The target is a bacterial bis(5'-nucleosyl)-tetraphosphatase (asymmetrical).

Target sequence: MALREHSAGFIVFRRRDGLLEVLLIRSSEYSYWGFPKGLVDEGESDEEAARRELAEETGLTDIEVVDGFKTTDKYFYQREGKRIFKTVTFFAAFARSGEVRLSYEHSDYMWVEAHKALSLIKYKSLKEVLRQALQFLGYEEGEEQQDECGGGAAED

Starting binder sequence: QKKSKWDQYRDRLEELMEEAPGLFDVAQEAWENKWNFEKEVNKYREKAREEFRKNLPDASEEEIEEKTEEMLELIRELIKEYLKQFQ

This is the structural model for those sequences.
Amino acid sequence: MALREHSAGFIVFRRRDGLLEVLLIRSSEYSYWGFPKGLVDEGESDEEAARRELAEETGLTDIEVVDGFKTTDKYFYQREGKRIFKTVTFFAAFARSGEVRLSYEHSDYMWVEAHKALSLIKYKSLKEVLRQALQFLGYEEGEEQQDECGGGAAED
Amino acid sequence: QKKSKWDQYRDRLEELMEEAPGLFDVAQEAWENKWNFEKEVNKYREKAREEFRKNLPDASEEEIEEKTEEMLELIRELIKEYLKQFQ
């Protein structure tokens, strides 16, 4: 019988210099970019777990959760001979303040413009998770939201 | 408690995996390659068939083929349910 694991995490954004940036973190052992997440403990809601894991992994606590956004990733894997059906619920949030301070389990972080983040994420399911958050915020791949800076999907 | 289509297909797939535990490896490989599942489906069919034969030595070839095709259809349906959120 396979085990069932459920994790929760945050896609964390910030606005800086007119850009929408997203937080990517990377494991000390592996060279792929992703989002902060971890197992949901007994008695926790998904959002409570996502907040706790964000704080533990990055030190970020001062966030504004994007109301109404939730998406789920699902996959199968094996660890130490155990077969696992895994789900991950992702919420989205804006960081208000605070510096990223990684736990020792992660070697790197970056704040990166959202479209560039899509190119840096290797796993297609995580790209799609990010893309869903961007669509929810009204920020589409290949098109920029109109703003005072005159940005648009017009020619270069 | 109400079961989603996802839960129904996953639970049935797990039942098949209890009959042939090596199917988990086949399902994991197929899932990791889900955007190309149909292009590789003959590979997964062969691997699943081999696992059923190994674990059900008294089953007829017809039974093996029926279980193999059921396993592939469950994975196909799980992929379909997963991809709905990206449409």
């Amino acid at each position: 019988m396979a085990l069932r694991e459920h994790s929760a995490g945050f896609i964390v954004f910030r606005r800086r210099d007119g850009l929408l940036e997203v937080l990517l973190i990377r494991s000390s052992e592996y060279s792929y970019w992703g989002f902060p997440k971890g197992l949901v403990d007994e008695g926790e809601s998904d959002e409570e777990a996502a907040r706790r894991e964000l704080a533990e992994e990055t030190g970020l606590t001062d966030i504004e959760v994007v109301d109404g956004f939730k998406t789920t990733d699902k996959y199968f894997y094996q660890r130490e001979g155990k077969r696992i059906f895994k789900t991950v619920t992702f919420f989205a949030a804006f960081a208000r303040s605070g510096e990223v301070r990684l736990s020792y389990e992660h070697s790197d972080y970056m704040w990166v413009e959202a479209h560039k983040a899509l190119s840096l994420i290797k796993y297609k399911s995580l790209k799609e998770v990010l893309r869903q958050a961007l669509q929810f915020l009204g920020y589409e791949e290949g098109e920029e939201q109109q703003d005072e800076c005159g940005g648009g999907a017009a020619e270069d | 408690q109400k079961k989603s289509k996802w839960d129904q297909y996953r639970d049935r797939l797990e039942e098949l995996m209890e009959e042939a535990p090596g199917l988990f490896d086949v399902a994991q490989e197929a899932w990791e390659n889900k955007w190309n599942f149909e292009k590789e489906v003959n590979k997964y069919r062969e691997k699943a068939r081999e696992e059923f034969r190994k674990n059900l030595p008294d089953a007829s070839e017809e039974e093996i083929e029926e279980k193999t095709e059921e396993m592939l259809e469950l994975i196909r349906e799980l992929i379909k349910e997963y991809l709905k959120q990206f449409q």

All structures and binding changes described here were predicted by computer, not measured.

## Candidate 1

P21R+Y82F was predicted to diminish binding severely. Binder P21, in helix 2, had only grazed target R83, while Y82, in helix 4, had hydrogen-bonded to target D73 and rested against D73 and K74. The variant could not be docked reliably. Losing the tyrosine hydroxyl or bringing two arginines together could each have been responsible.

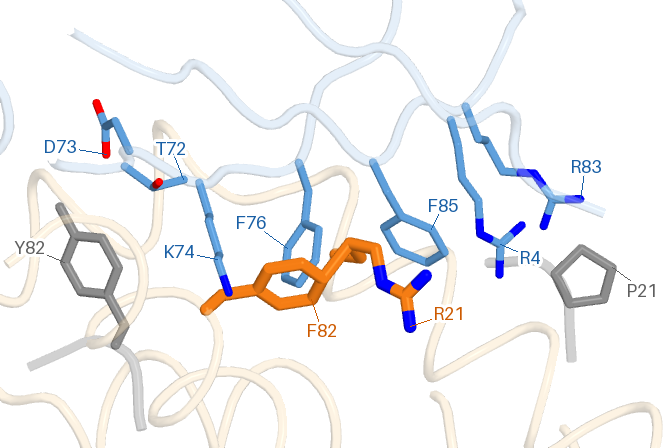
P21R+Y82F overlaid on the earlier pose near target D73, K74 and R83, with old side chains gray, new ones orange and target residues blue. The close-ups each come from a single predicted structure, whose polar contacts are dashed; only those that persist from model to model count as bonds in the text.

## Candidate 2

With F24E alone, computed binding went down sharply. The binder's helix 2 phenylalanine had covered target strand residues F76, Y77, Q78, R83, I84 and F85. Glutamate left no trustworthy pose, probably because a charged group is costly to bury and cannot replace a ring on this largely hydrophobic patch.

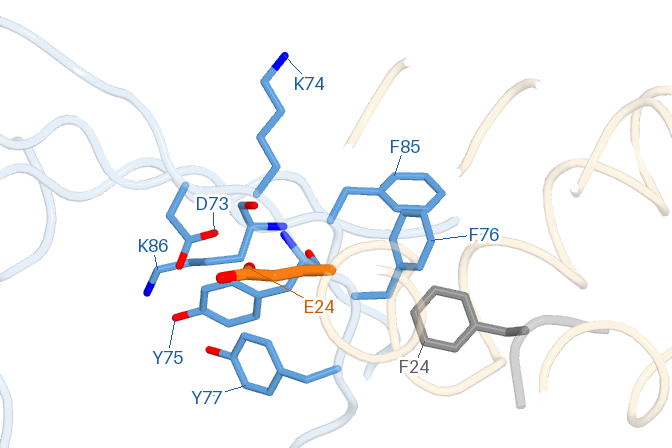
F24E overlaid on the earlier pose near target F76, Y77 and F85.

## Candidate 3

D25H+W35Y underperformed the incumbent in silico. In helix 2, histidine preserved the aspartate's hydrogen bond to target Q78. The binder's loop tryptophan had leaned on target helix residues K124 and S125, whereas the smaller tyrosine only brushed K124 and E128. Binder Q28 and Q85 also lost hydrogen bonds, to target Q78 and Q132 respectively. Reduced loop packing was a plausible cause, though not an isolated one.

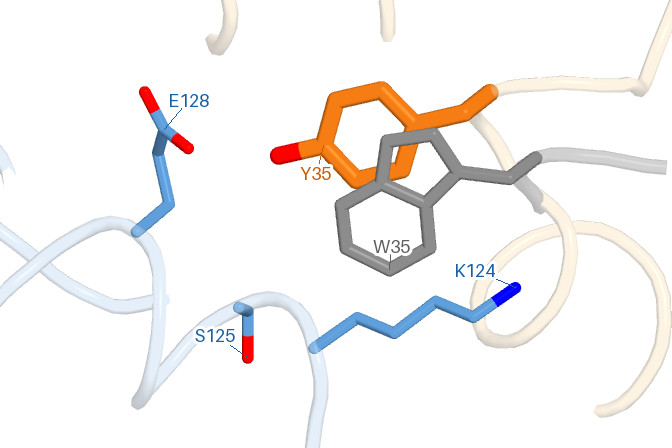
W35Y with target K124, S125 and E128.

## Candidate 4

Q28E+W35D was predicted to be deleterious. Binder E28, in helix 2, still lay against target F76 but lacked the glutamine's hydrogen bond to Q78, perhaps because a carboxylate cannot donate one. Aspartate at 35 gave up the loop's hold on the target, and binder A27 slipped off F76.

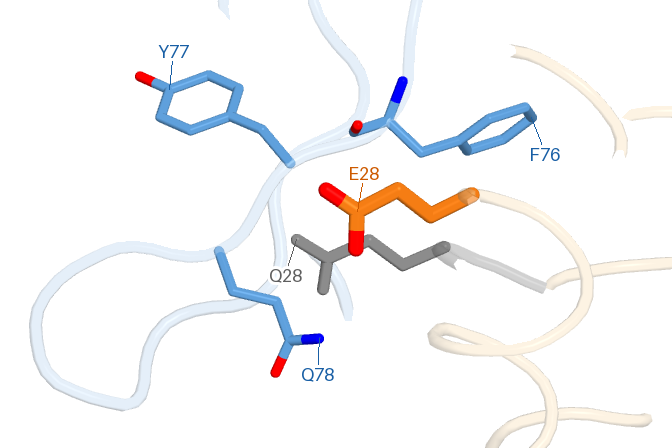
Q28E with target F76, Y77 and Q78.

## Candidate 5

L13A was predicted to be roughly neutral. The binder's helix 1 leucine had made marginal contact with target F76, and alanine made no lasting contact, suggesting that this side chain contributed little. The starting design remained the incumbent.

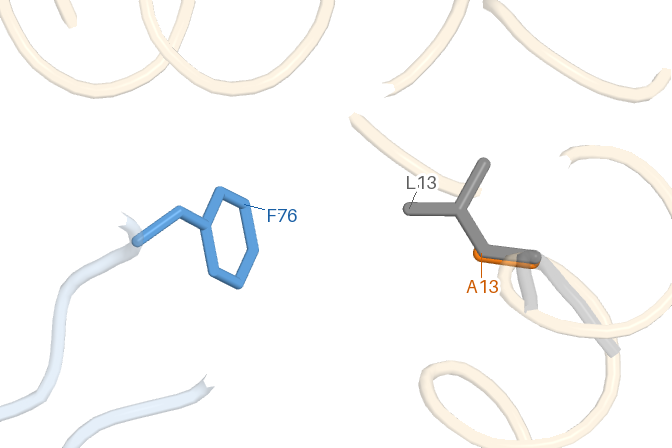
L13A with target F76.

## Candidate 6

W31T+Q85S underperformed by a wide margin in silico. Binder W31, in helix 2, had spread over target K74, Y75 and F76 and hydrogen-bonded to the K74 backbone. Binder Q85, in helix 4, had hydrogen-bonded to target T71, T72 and Q132. No dependable pose emerged. Both replacements were probably too short to maintain these networks, but their effects could not be separated.

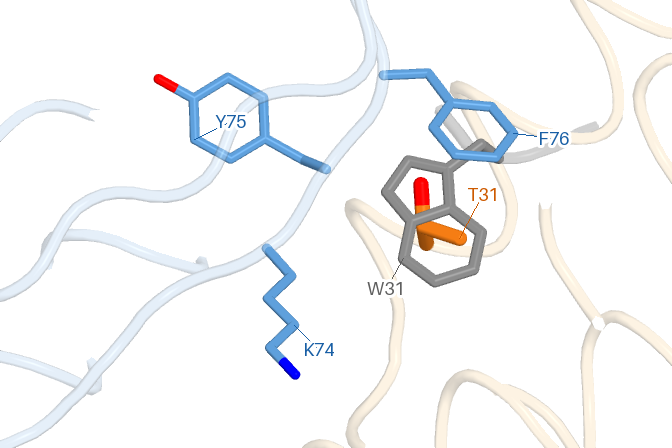
W31T with target K74, Y75 and F76.

## Candidate 7

R10M+E40K was predicted to boost binding and became the incumbent. Binder R10, in helix 1, had touched target F85 while holding its positive charge close to target R4. Methionine kept the F85 contact without that charge. Binder D7 gained a salt bridge to R4, and binder Q85 an extra hydrogen bond to target T72. Position 40, in helix 3, had no stable contact either way, so relief of repulsion was the likelier explanation, although R10M was never tested alone.

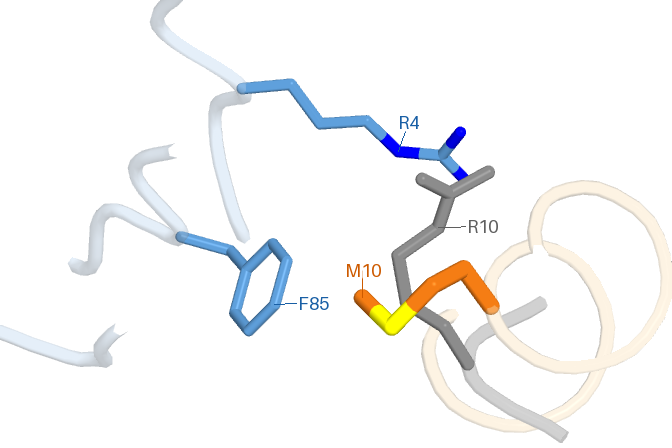
R10M with target R4 and F85.

## Candidate 8

Computed binding went down steeply with Y82Q+F86T, both in helix 4. Binder Y82 had lain along target D73 and K74 and hydrogen-bonded to the T72 backbone; glutamine merely skimmed T72 and K74. Binder F86 had spanned target E128 and Q132, but threonine reached only E128. Binder Q85 lost hydrogen bonds and D7 its salt bridge, suggesting that removing both rings loosened the wider interface.

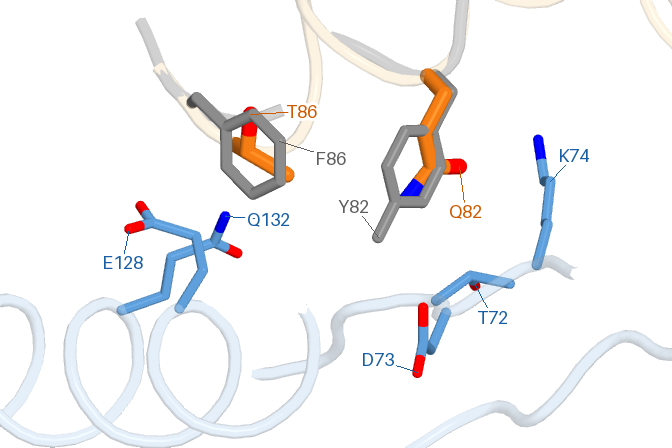
Y82Q+F86T, with the old binder overlaid on the new pose, near target T72, D73, K74, E128 and Q132.

## Candidate 9

K34M outperformed the incumbent in silico and replaced it. This binder loop position stayed peripheral, trading a faint contact with target S125 for one with G151. Binder Y82 gained a hydrogen bond to the target K74 backbone, while binder Q85 lost one to T72. These small shifts did not clearly explain the improvement.

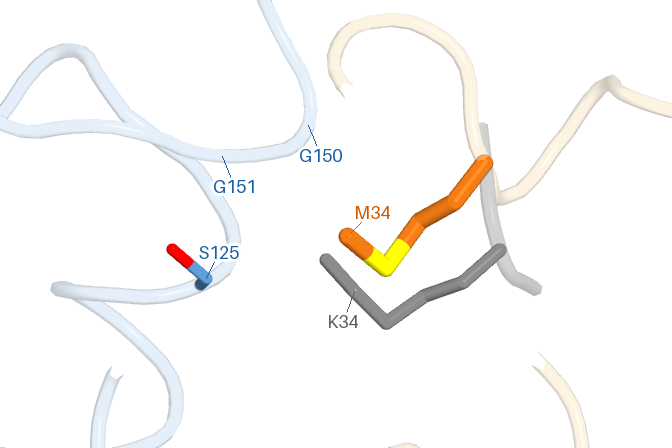
K34M with target S125, G150 and G151.

## Candidate 10

A27F+W35G was predicted to be strongly deleterious. Binder F27, in helix 2, touched target F76 just as alanine had, gaining no partner for its bulk. Glycine erased the loop tryptophan's contacts with target K124, S125, E128 and G150. Binder F24, Q28 and Y82 also lost interactions. Crowding at 27 may have compounded the loss of the loop's anchor.

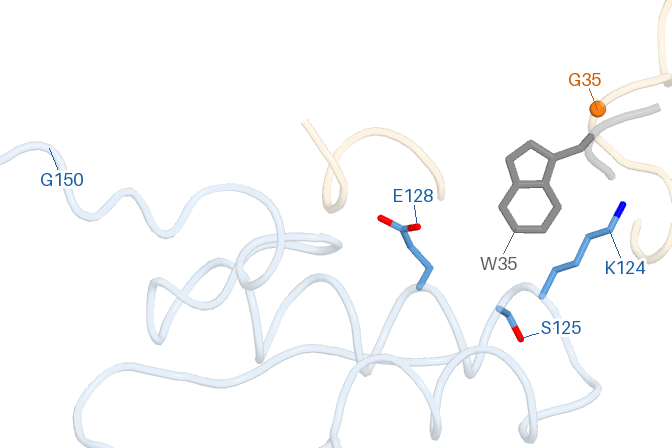
W35G with target K124, S125, E128 and G150.

## Candidate 11

F24W was predicted to diminish binding. The larger ring retained target A2, F76, Y77 and R83 but lost Q78 and I84, and binder D25 and Q28 both stopped hydrogen-bonding to Q78. New contacts from binder P21 to target R83 and binder W31 to target F85 did not compensate. Together with F24E, this suggested a site sensitive to shape as well as hydrophobicity.

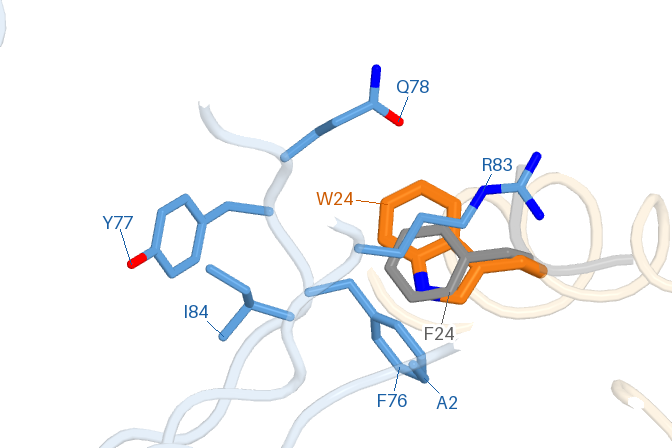
F24W with target A2, F76, Y77, Q78, R83 and I84.

## Candidate 12

With Y9K+E32D, computed binding went up, and both mutations were carried forward. Binder position 9, in helix 1, had no persistent target contact before or after. In helix 2, D32 lost the backbone hydrogen bond that E32 had made with target G150. Elsewhere, binder P21 gained a backbone hydrogen bond to target R83, W31 reached target F85, and binder Q85 regained its bond to target T72. The benefit was presumably indirect and could not be assigned to either mutation.

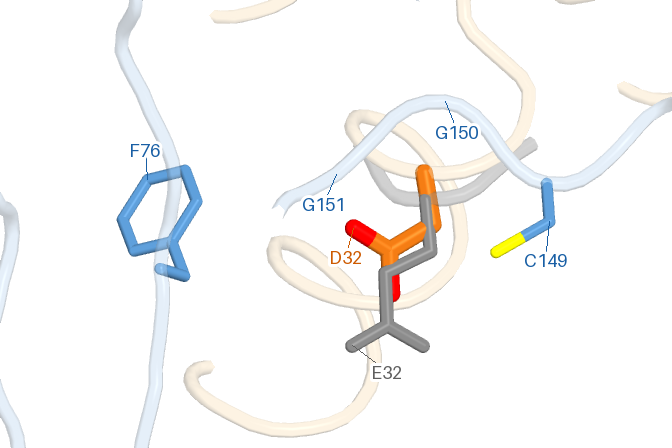
E32D with target F76, C149, G150 and G151.

## Candidate 13

D7K+Q28K underperformed in silico. Reversing the charge at binder position 7, in helix 1, reduced a salt bridge with target R4 to a glancing contact. Binder K28 stayed against target F76 but lacked the glutamine's hydrogen bond to its backbone, and binder D25 let go of target Q78. These polar losses probably outweighed a new contact between binder M17 and F76.

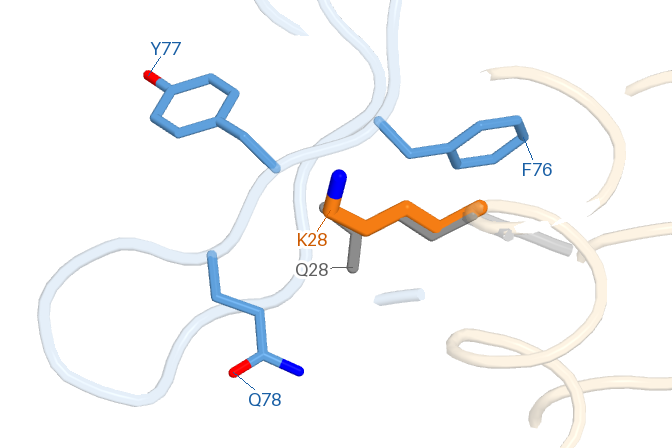
Q28K with target F76, Y77 and Q78.

## Candidate 14

D25E+F86K was predicted to diminish binding greatly. Binder E25 kept the hydrogen bond to target Q78 and added a salt bridge to R83. Binder K86 hydrogen-bonded to target T72 and Q132 but surrendered the phenylalanine's packing against E128, V129 and Q132. Binder W35 also lost target S125 and E128, and P21 its bond to R83. The new polar links apparently could not make up for these losses.

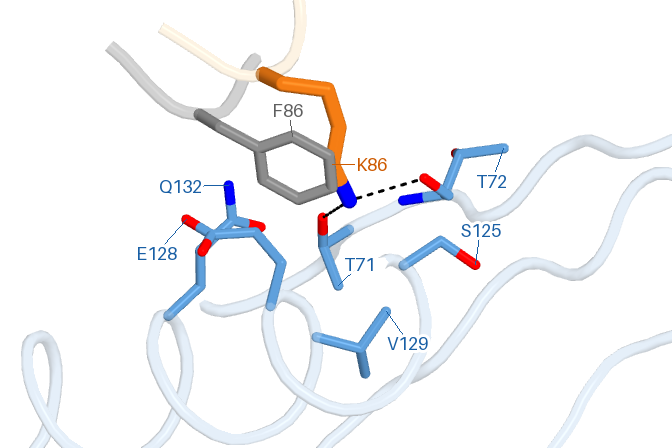
F86K with target T72, E128, V129 and Q132.

## Candidate 15

A27M+Q28F underperformed heavily in silico. Both new binder side chains touched target F76, and F28 also reached Y77, but the glutamine's hydrogen bond to the F76 backbone vanished. Binder F24 lost target Y77 and I84, and D25 lost Q78. The added bulk may have displaced helix 2 from the target strands.

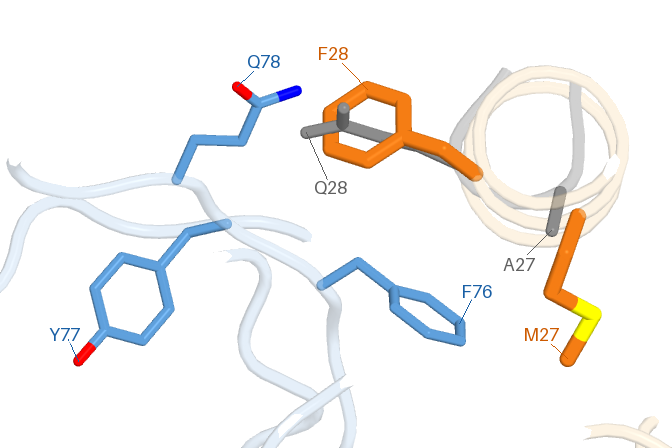
A27M+Q28F with target F76, Y77 and Q78.

## The final design

Candidate 12 was the best overall, carrying Y9K+R10M+E32D+K34M+E40K. Its computed binding was far above the starting design's, with a confidently predicted interface.

Final binder sequence: QKKSKWDQKMDRLEELMEEAPGLFDVAQEAWDNMWNFEKKVNKYREKAREEFRKNLPDASEEEIEEKTEEMLELIRELIKEYLKQFQ

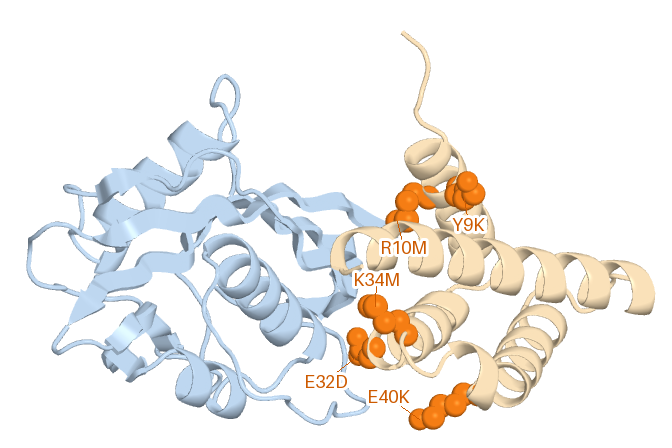
The final complex, with the target pale blue, the binder pale orange and side chains differing from the start as orange spheres.

The predictions favored a binder built around aromatic anchors: F24 and W31 on the target strands around F76, Y82 along target D73 and K74, and W35 and F86 against the target helix around E128. Every candidate that replaced one fared worse, although only position 24 was tested alone, and there phenylalanine beat both glutamate and tryptophan.

Around those anchors, the models favored a small binder residue at 27 and hydrogen-bonding side chains at D25, Q28 and Q85, facing target Q78, the F76 backbone and T72 respectively. Target R4 was best met by the binder's acidic D7, D11 and E14, with uncharged methionine at 10 against target F85. Peripheral positions offered room for predicted gains, though for unclear reasons. The changes to avoid were positive charge beside R4, extra bulk over F76, and small or charged replacements for the aromatic anchors.